Target, chemotaxis protein CheX from Planctomycetota: MPPLDVTTVNPFVESLSTVFTTMLSLKPTRLRARAACATDRRALTSLIGISGRFSGVVALRFPPETAKNLAERLLSTEVPDDSEEIADAIAELANMVAGAAKAKFNSDPPLALGLPTVVDGAGYRMHMTQQTHWLEVPYESEAGSFSLELAFGVNEEQP

Starting nanobody (VHH), numbered sequentially like the target: EVQLVESGGGLVQAGGSLRLSCAASGSTSNIAFRRWYRQAPGKQRELVASITRNGRGFYVDSVKGRFTISRDNAENTLYLQMNSLKPEDTAVYYCWDLVLTAPLSHYWGQGTQVTVSS

A model of the two together, with the target as the first chain:
Amino acid sequence: MPPLDVTTVNPFVESLSTVFTTMLSLKPTRLRARAACATDRRALTSLIGISGRFSGVVALRFPPETAKNLAERLLSTEVPDDSEEIADAIAELANMVAGAAKAKFNSDPPLALGLPTVVDGAGYRMHMTQQTHWLEVPYESEAGSFSLELAFGVNEEQP
Amino acid sequence: EVQLVESGGGLVQAGGSLRLSCAASGSTSNIAFRRWYRQAPGKQRELVASITRNGRGFYVDSVKGRFTISRDNAENTLYLQMNSLKPEDTAVYYCWDLVLTAPLSHYWGQGTQVTVSS
């Protein structure tokens, strides 16, 4: 998987660190990257499609308690369980991470980002039309654990 | 670079209303997340409200139901409608923009004074 080397992954990892420090006053601990696996635990996942020189998906996956804690940090107020405020907050976090990472590539033309999609569920698997492996970068933080997930295809100029 | 200029502050009696504006100029295409902060004399600057790219507003408890944040993306202008003002709302109000650049950038306005008399 040539697109998932250090030069492709690092902009997202760096951007996550900067966004979380700047917006949430958190410095999550990055854990060892691994192949993403399906899980049957409920999660809220914010996904953004990327197209251009590479095509793929970036996602942030949160256990529900983590998503709520992060939403409350971003918004500086309590929010109800399972609220639209939580979904909107994690969508905005994904947009910030992906947008800042996009700027680091400095490509011409720039990479194109889709709008965030938030999935709330359990037991689902994500597939791309091309055979790609999802890379998971797990994190731990005071607000809970979560993951950054990345998948980029080799041949993505025309999705 | 982005430049932010607030306007609309002033003196108002308790129970009154004000509408603050924040005009953004410069390289505004990558403005994503926007906020209002305020700073009362002798206190730390505090968050008041946030608005996402799609226009959903979020508020700290002390202003919920009284303040409304909104944005006009075509005009690159951020608004704060402040109703039912209280003396404790007296502060300098600042707009703040996150801009999705490398490195990540944020910008502050110069501030506009709001004074609520009893």

Every structure and effect described here comes from prediction, and no binding was measured.

## Candidate 1

T52S+L100M is made on the starting nanobody, the first template. Binder T52 (CDR2) rests against target E92, and L100 (CDR3) against target M96 and G99. The result is a large predicted loss, so the template stays. The model cannot place the variant reliably. Both mutations remove branching that may help fill the interface, but their effects cannot be separated.

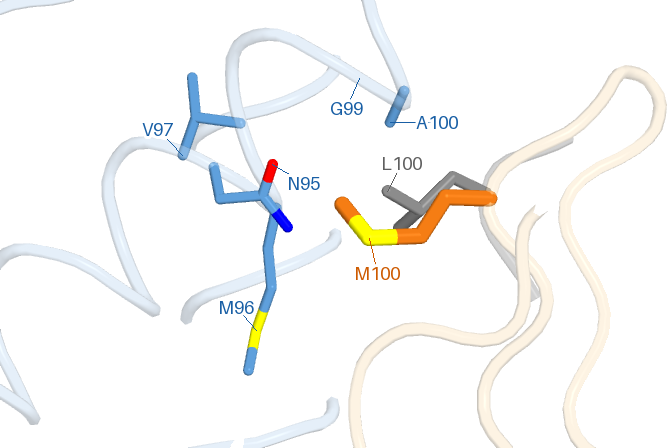
L100M overlaid on the template's pose near target M96 and G99, with the old side chain gray, the new one orange and target residues blue. In every panel, a dashed line is a polar contact in that particular model; some don't hold up in repeat predictions, and the text doesn't count them.

## Candidate 2

T101Y changes a CDR3 residue that only brushes target A100 and A103. This single mutation brings a large predicted loss and is dropped. No dependable binding mode emerges. The lightly touching threonine may simply have no room around it for an aromatic ring.

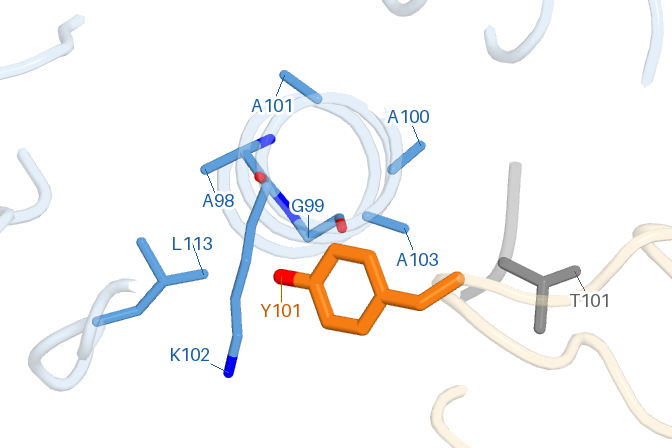
T101Y superimposed on the template's pose, near target G99, A100 and A103.

## Candidate 3

L98R+L104T replaces CDR3 leucines: L98 lies against target M23 and M96, and L104 against target T18, V19 and T22. The predicted loss is large, and the template is unchanged. The complex becomes uncertain, plausibly because a charge and a shorter, polar side chain suit this largely nonpolar surface poorly. Either mutation could be responsible.

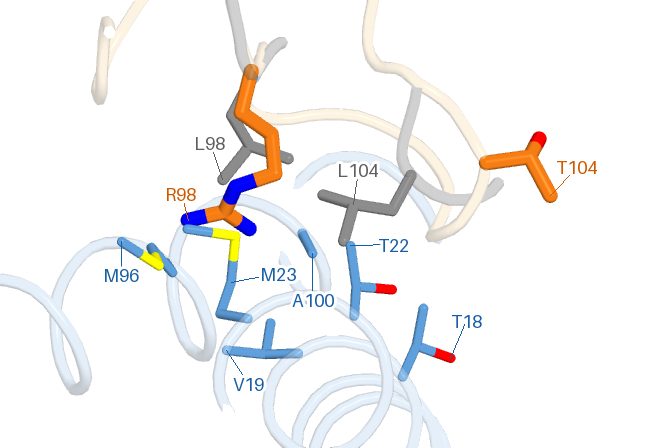
L98R+L104T overlaid on the template's pose, with target V19, T22, M23 and M96.

## Candidate 4

In Y59D+T101I, binder Y59 (CDR2) starts out grazing target T77, and T101 grazing target A100 and A103. The pair gives a predicted loss and is set aside. Its placement is unreliable, and the faint original contacts do not explain why.

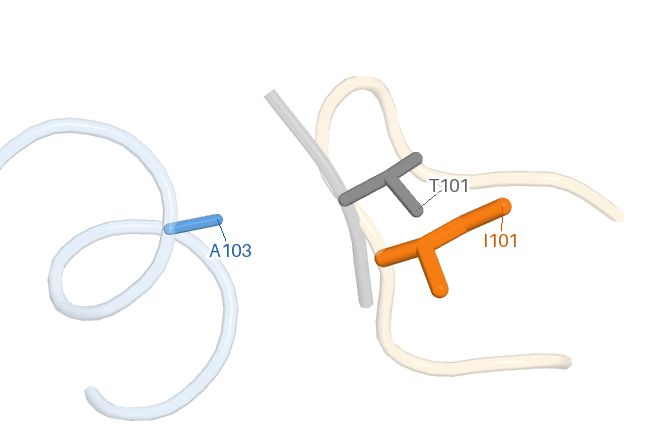
T101I beside target A103.

## Candidate 5

A32V+H106F alters two peripheral residues. Binder A32 (CDR1) just reaches target E92 and N95, while H106 (CDR3) just reaches target T22. A large predicted loss follows, leaving the template in place. The model finds no convincing arrangement. Added nonpolar bulk beside polar target residues may be unwelcome, though neither mutation is tested alone.

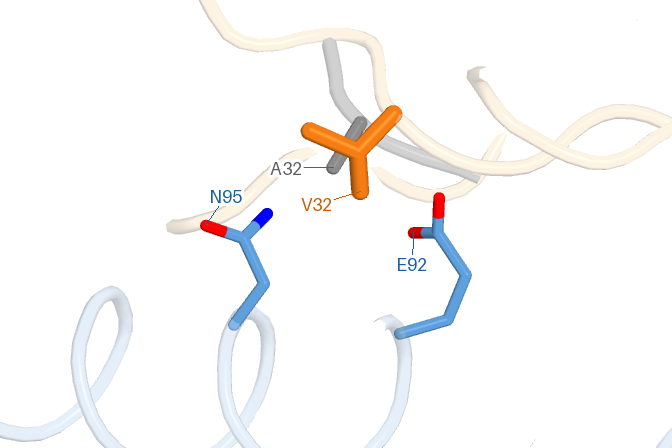
A32V beside target E92 and N95.

## Candidate 6

F33Y+T101M pairs a central position with a marginal one. Binder F33 (CDR1) nestles among target M23, L74, E92 and M96, whereas T101 skims target A100 and A103. The candidate is dropped after a large predicted loss. With no trustworthy complex to inspect, a poorly accommodated hydroxyl at 33 and crowding at 101 both remain possible.

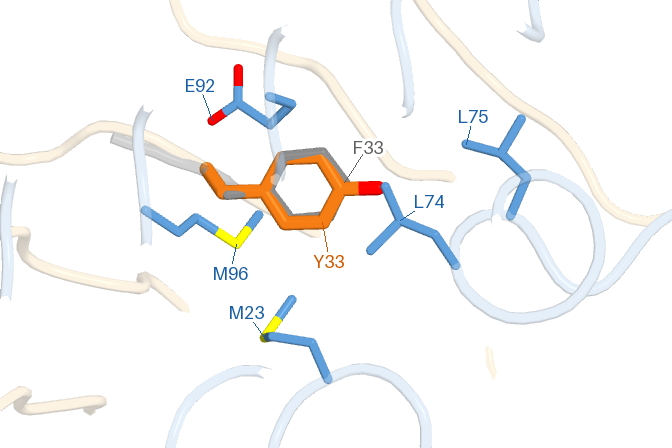
F33Y laid over the template's pose, among target M23, L74, E92 and M96.

## Candidate 7

R56G+P103L changes CDR2 and CDR3 together. Binder R56 forms salt bridges with target E84 and D88 and leans on D88, while P103 has no consistent contact. The outcome is a predicted gain, and this becomes the template.

G56 retains only a faint contact with target D88, and binder L103 brushes target T18. Elsewhere, the backbone of binder A102 gains a hydrogen bond to target K104, while framework K64 loses its bond to target T77. Replacing the rigid proline may let CDR3 settle better, but neither mutation can be credited individually.

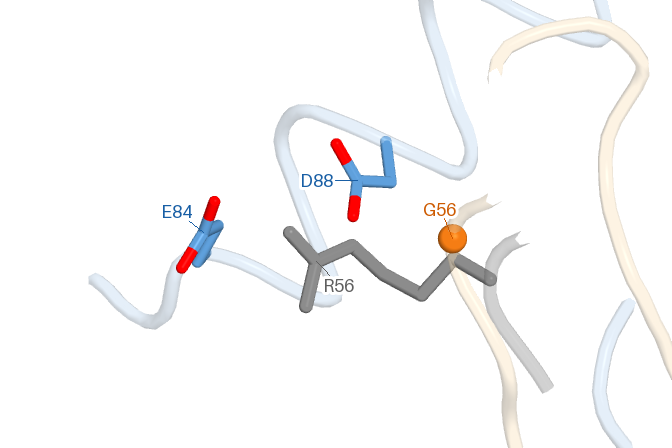
R56G with target E84 and D88.

## Candidate 8

L100F enlarges the CDR3 leucine that lies on target M96 and G99. It produces a large predicted loss and is not kept. The binding mode is no longer well defined. Glycine allows a close approach to the target helix, and leucine probably fits that spot in a way a rigid ring cannot.

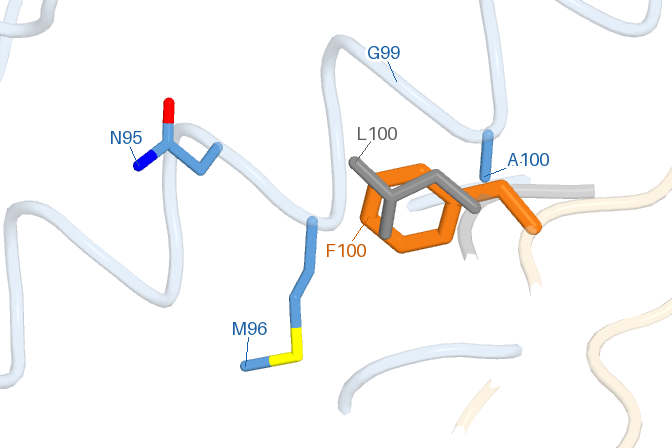
L100F near target N95, M96, G99 and A100.

## Candidate 9

R53D reverses a charge in CDR2. Binder R53 hydrogen-bonds through its backbone to target E92 and rests against target N95. The template stands, as the predicted loss is large. No reliable complex is obtained. A carboxylate could be repelled by E92, although its shape may matter as well.

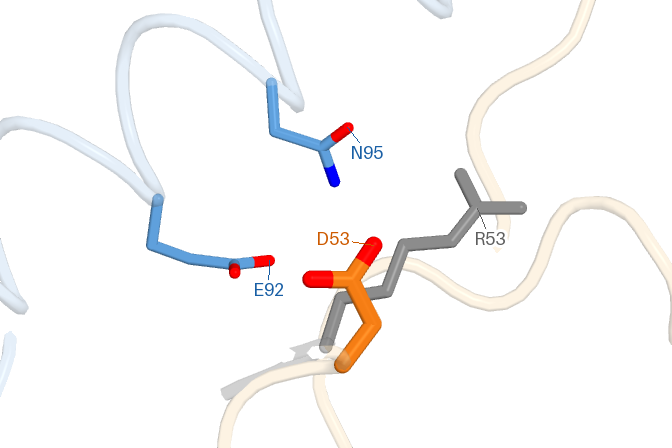
R53D superimposed on the template's pose, beside target E92 and N95.

## Candidate 10

L103F replaces the recently introduced CDR3 leucine, which lightly touches target T18. This is a predicted loss, so leucine stays. F103 makes the same faint contact with T18. The ring apparently adds no useful packing, but the contacts do not account for the decline.

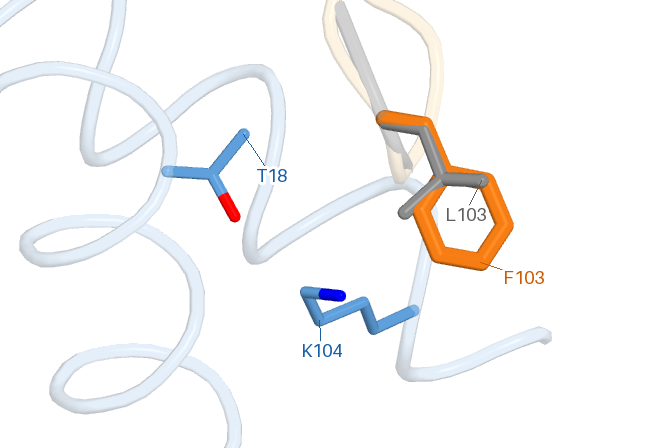
L103F with target T18 and K104.

## Candidate 11

A102M lengthens a CDR3 residue that sits against target A103 and K104 and hydrogen-bonds to K104 through its backbone. A large predicted loss rules it out. The nanobody's position becomes uncertain. A small side chain is probably what lets this stretch of backbone come so close to the target.

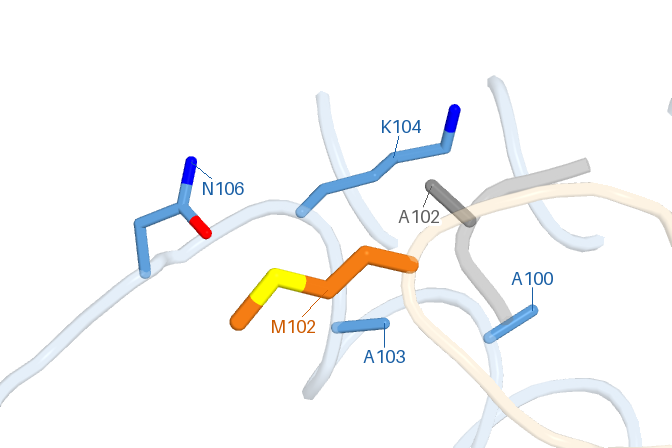
A102M overlaid on the template's pose, near target A100, A103 and K104.

## Candidate 12

L98K+T101E puts charges into CDR3, where L98 contacts target M23 and M96 and T101 grazes target A100 and A103. Together they give a large predicted loss and are discarded. The model offers no credible placement. As with candidate 3, burying a charge against methionines is a plausible cost, but position 98 again changes alongside another.

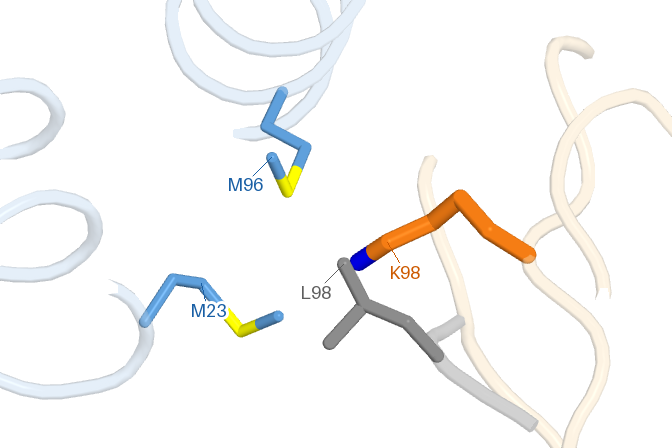
L98K beside target M23 and M96.

## Candidate 13

F33W+T52R enlarges two binder residues that both touch target E92, with F33 also meeting target M23, L74 and M96. The prediction is a large loss, and the template holds. The complex is unresolved. Although arginine could in principle pair with E92, one or both larger side chains may overcrowd the site.

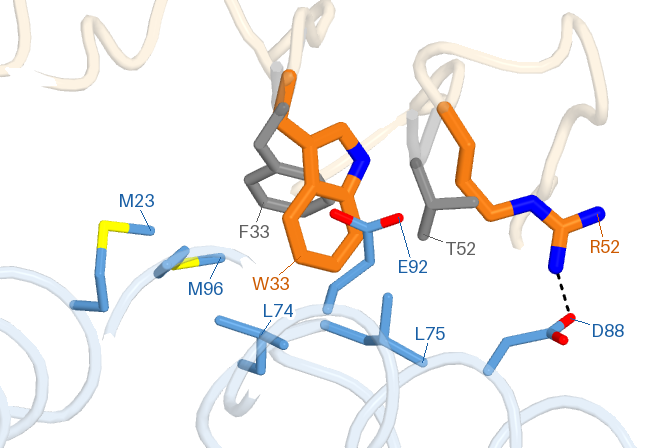
F33W+T52R among target M23, L74, D88, E92 and M96.

## Candidate 14

R53S shortens the CDR2 arginine that rests on target N95 and makes a backbone hydrogen bond to target E92. A predicted gain makes this the new template. S53 keeps the backbone bond and adds side-chain hydrogen bonds to E92 and N95. Its hydroxyl seems well placed to engage both, with no negative charge to oppose E92.

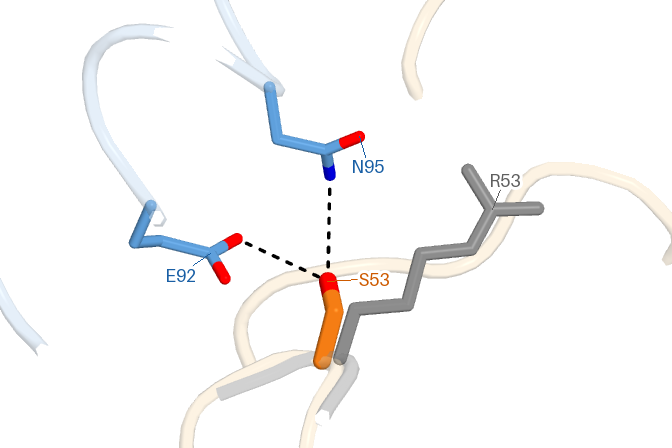
R53S with target E92 and N95.

## Candidate 15

S53N exchanges that serine, hydrogen-bonded to target E92 and N95, for another neutral polar residue. The predicted loss is large, and serine is retained. The model no longer settles on a complex. Since asparagine and aspartate both fare badly, charge alone is an unlikely explanation. Their similar branched shapes may fit poorly where serine is compact and arginine can flex away.

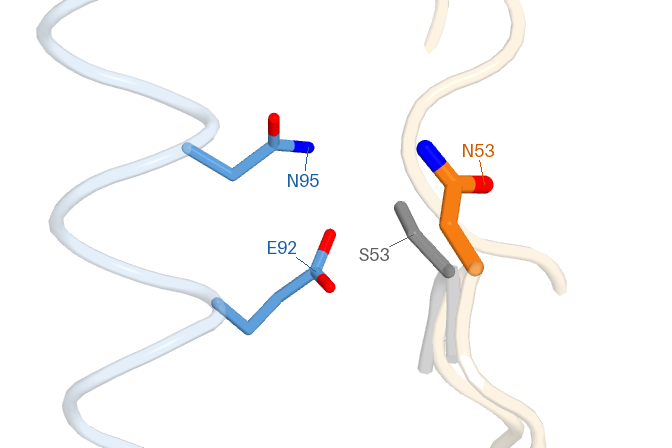
S53N laid over the template's pose, beside target E92 and N95.

## Candidate 16

A32S+G56R adds a hydroxyl in CDR1 and restores the CDR2 arginine. Beforehand, binder A32 skims target E92 and N95, and G56 skims target D88. The pair yields a predicted gain and becomes the template.

S32 keeps the same light contacts. R56 again lies against D88 and forms a salt bridge with it, though not with target E84. That pairing is a plausible source of the gain, but the serine's contribution is not isolated. It also cautions against crediting glycine for candidate 7.

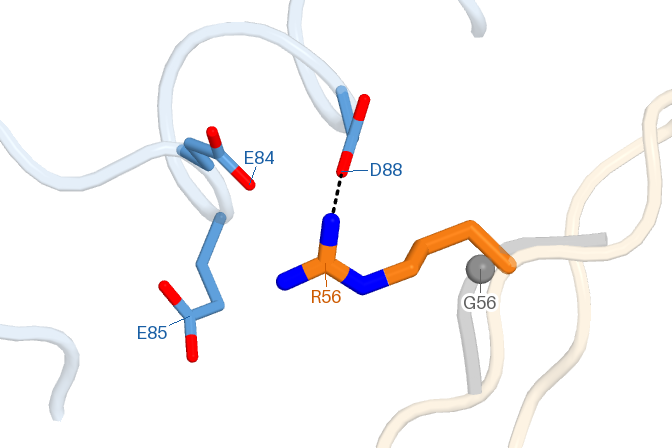
G56R with target E84, E85 and D88.

## What the predictions favor

Candidate 16 is the best design overall. It differs from the start by A32S+R53S+P103L and shows a large predicted gain over it, with a confidently modelled interface.

Final sequence: EVQLVESGGGLVQAGGSLRLSCAASGSTSNISFRRWYRQAPGKQRELVASITSNGRGFYVDSVKGRFTISRDNAENTLYLQMNSLKPEDTAVYYCWDLVLTALLSHYWGQGTQVTVSS

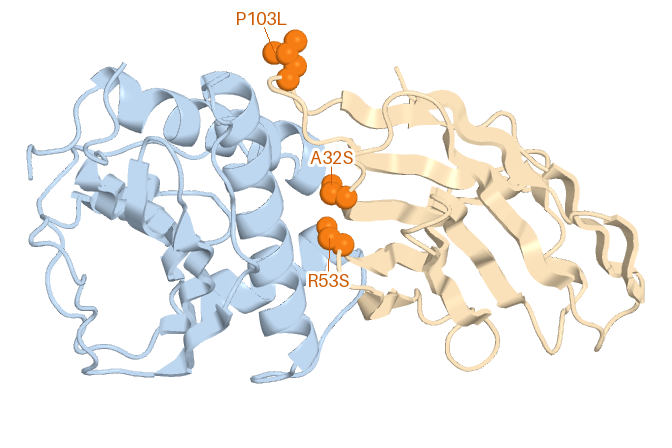
The final complex, with the target pale blue, the binder pale orange and side chains that differ from the start as orange spheres.

The predictions favor a closely fitted nonpolar core. Binder F33, W96, L98 and L100 cover the patch around target M23 and M96, with F33 reaching L74 and L100 reaching G99. Binder L104 lies on target T18, V19 and T22, and F58 on target L75, E85 and D88. In CDR3, a small A102 suits the approach to target A103 and K104, and leucine is preferred to phenylalanine at 103.

Around this core, the favored polar contacts are specific. Binder S53 hydrogen-bonds to target E92 and N95, with T52 resting against E92. Binder R56 pairs with target D88, and R35 bonds to the backbone of target L74. Of the retained mutations, only R53S shows a predicted gain on its own.

The clearest things to avoid are tyrosine at binder position 101, phenylalanine at 100, methionine at 102, and aspartate or asparagine at 53. Paired mutations also argue, less directly, against charge at 98 and extra bulk at 33. On this target, the predictions favor preserving the snug nonpolar fit and refining the polar contacts at its edge.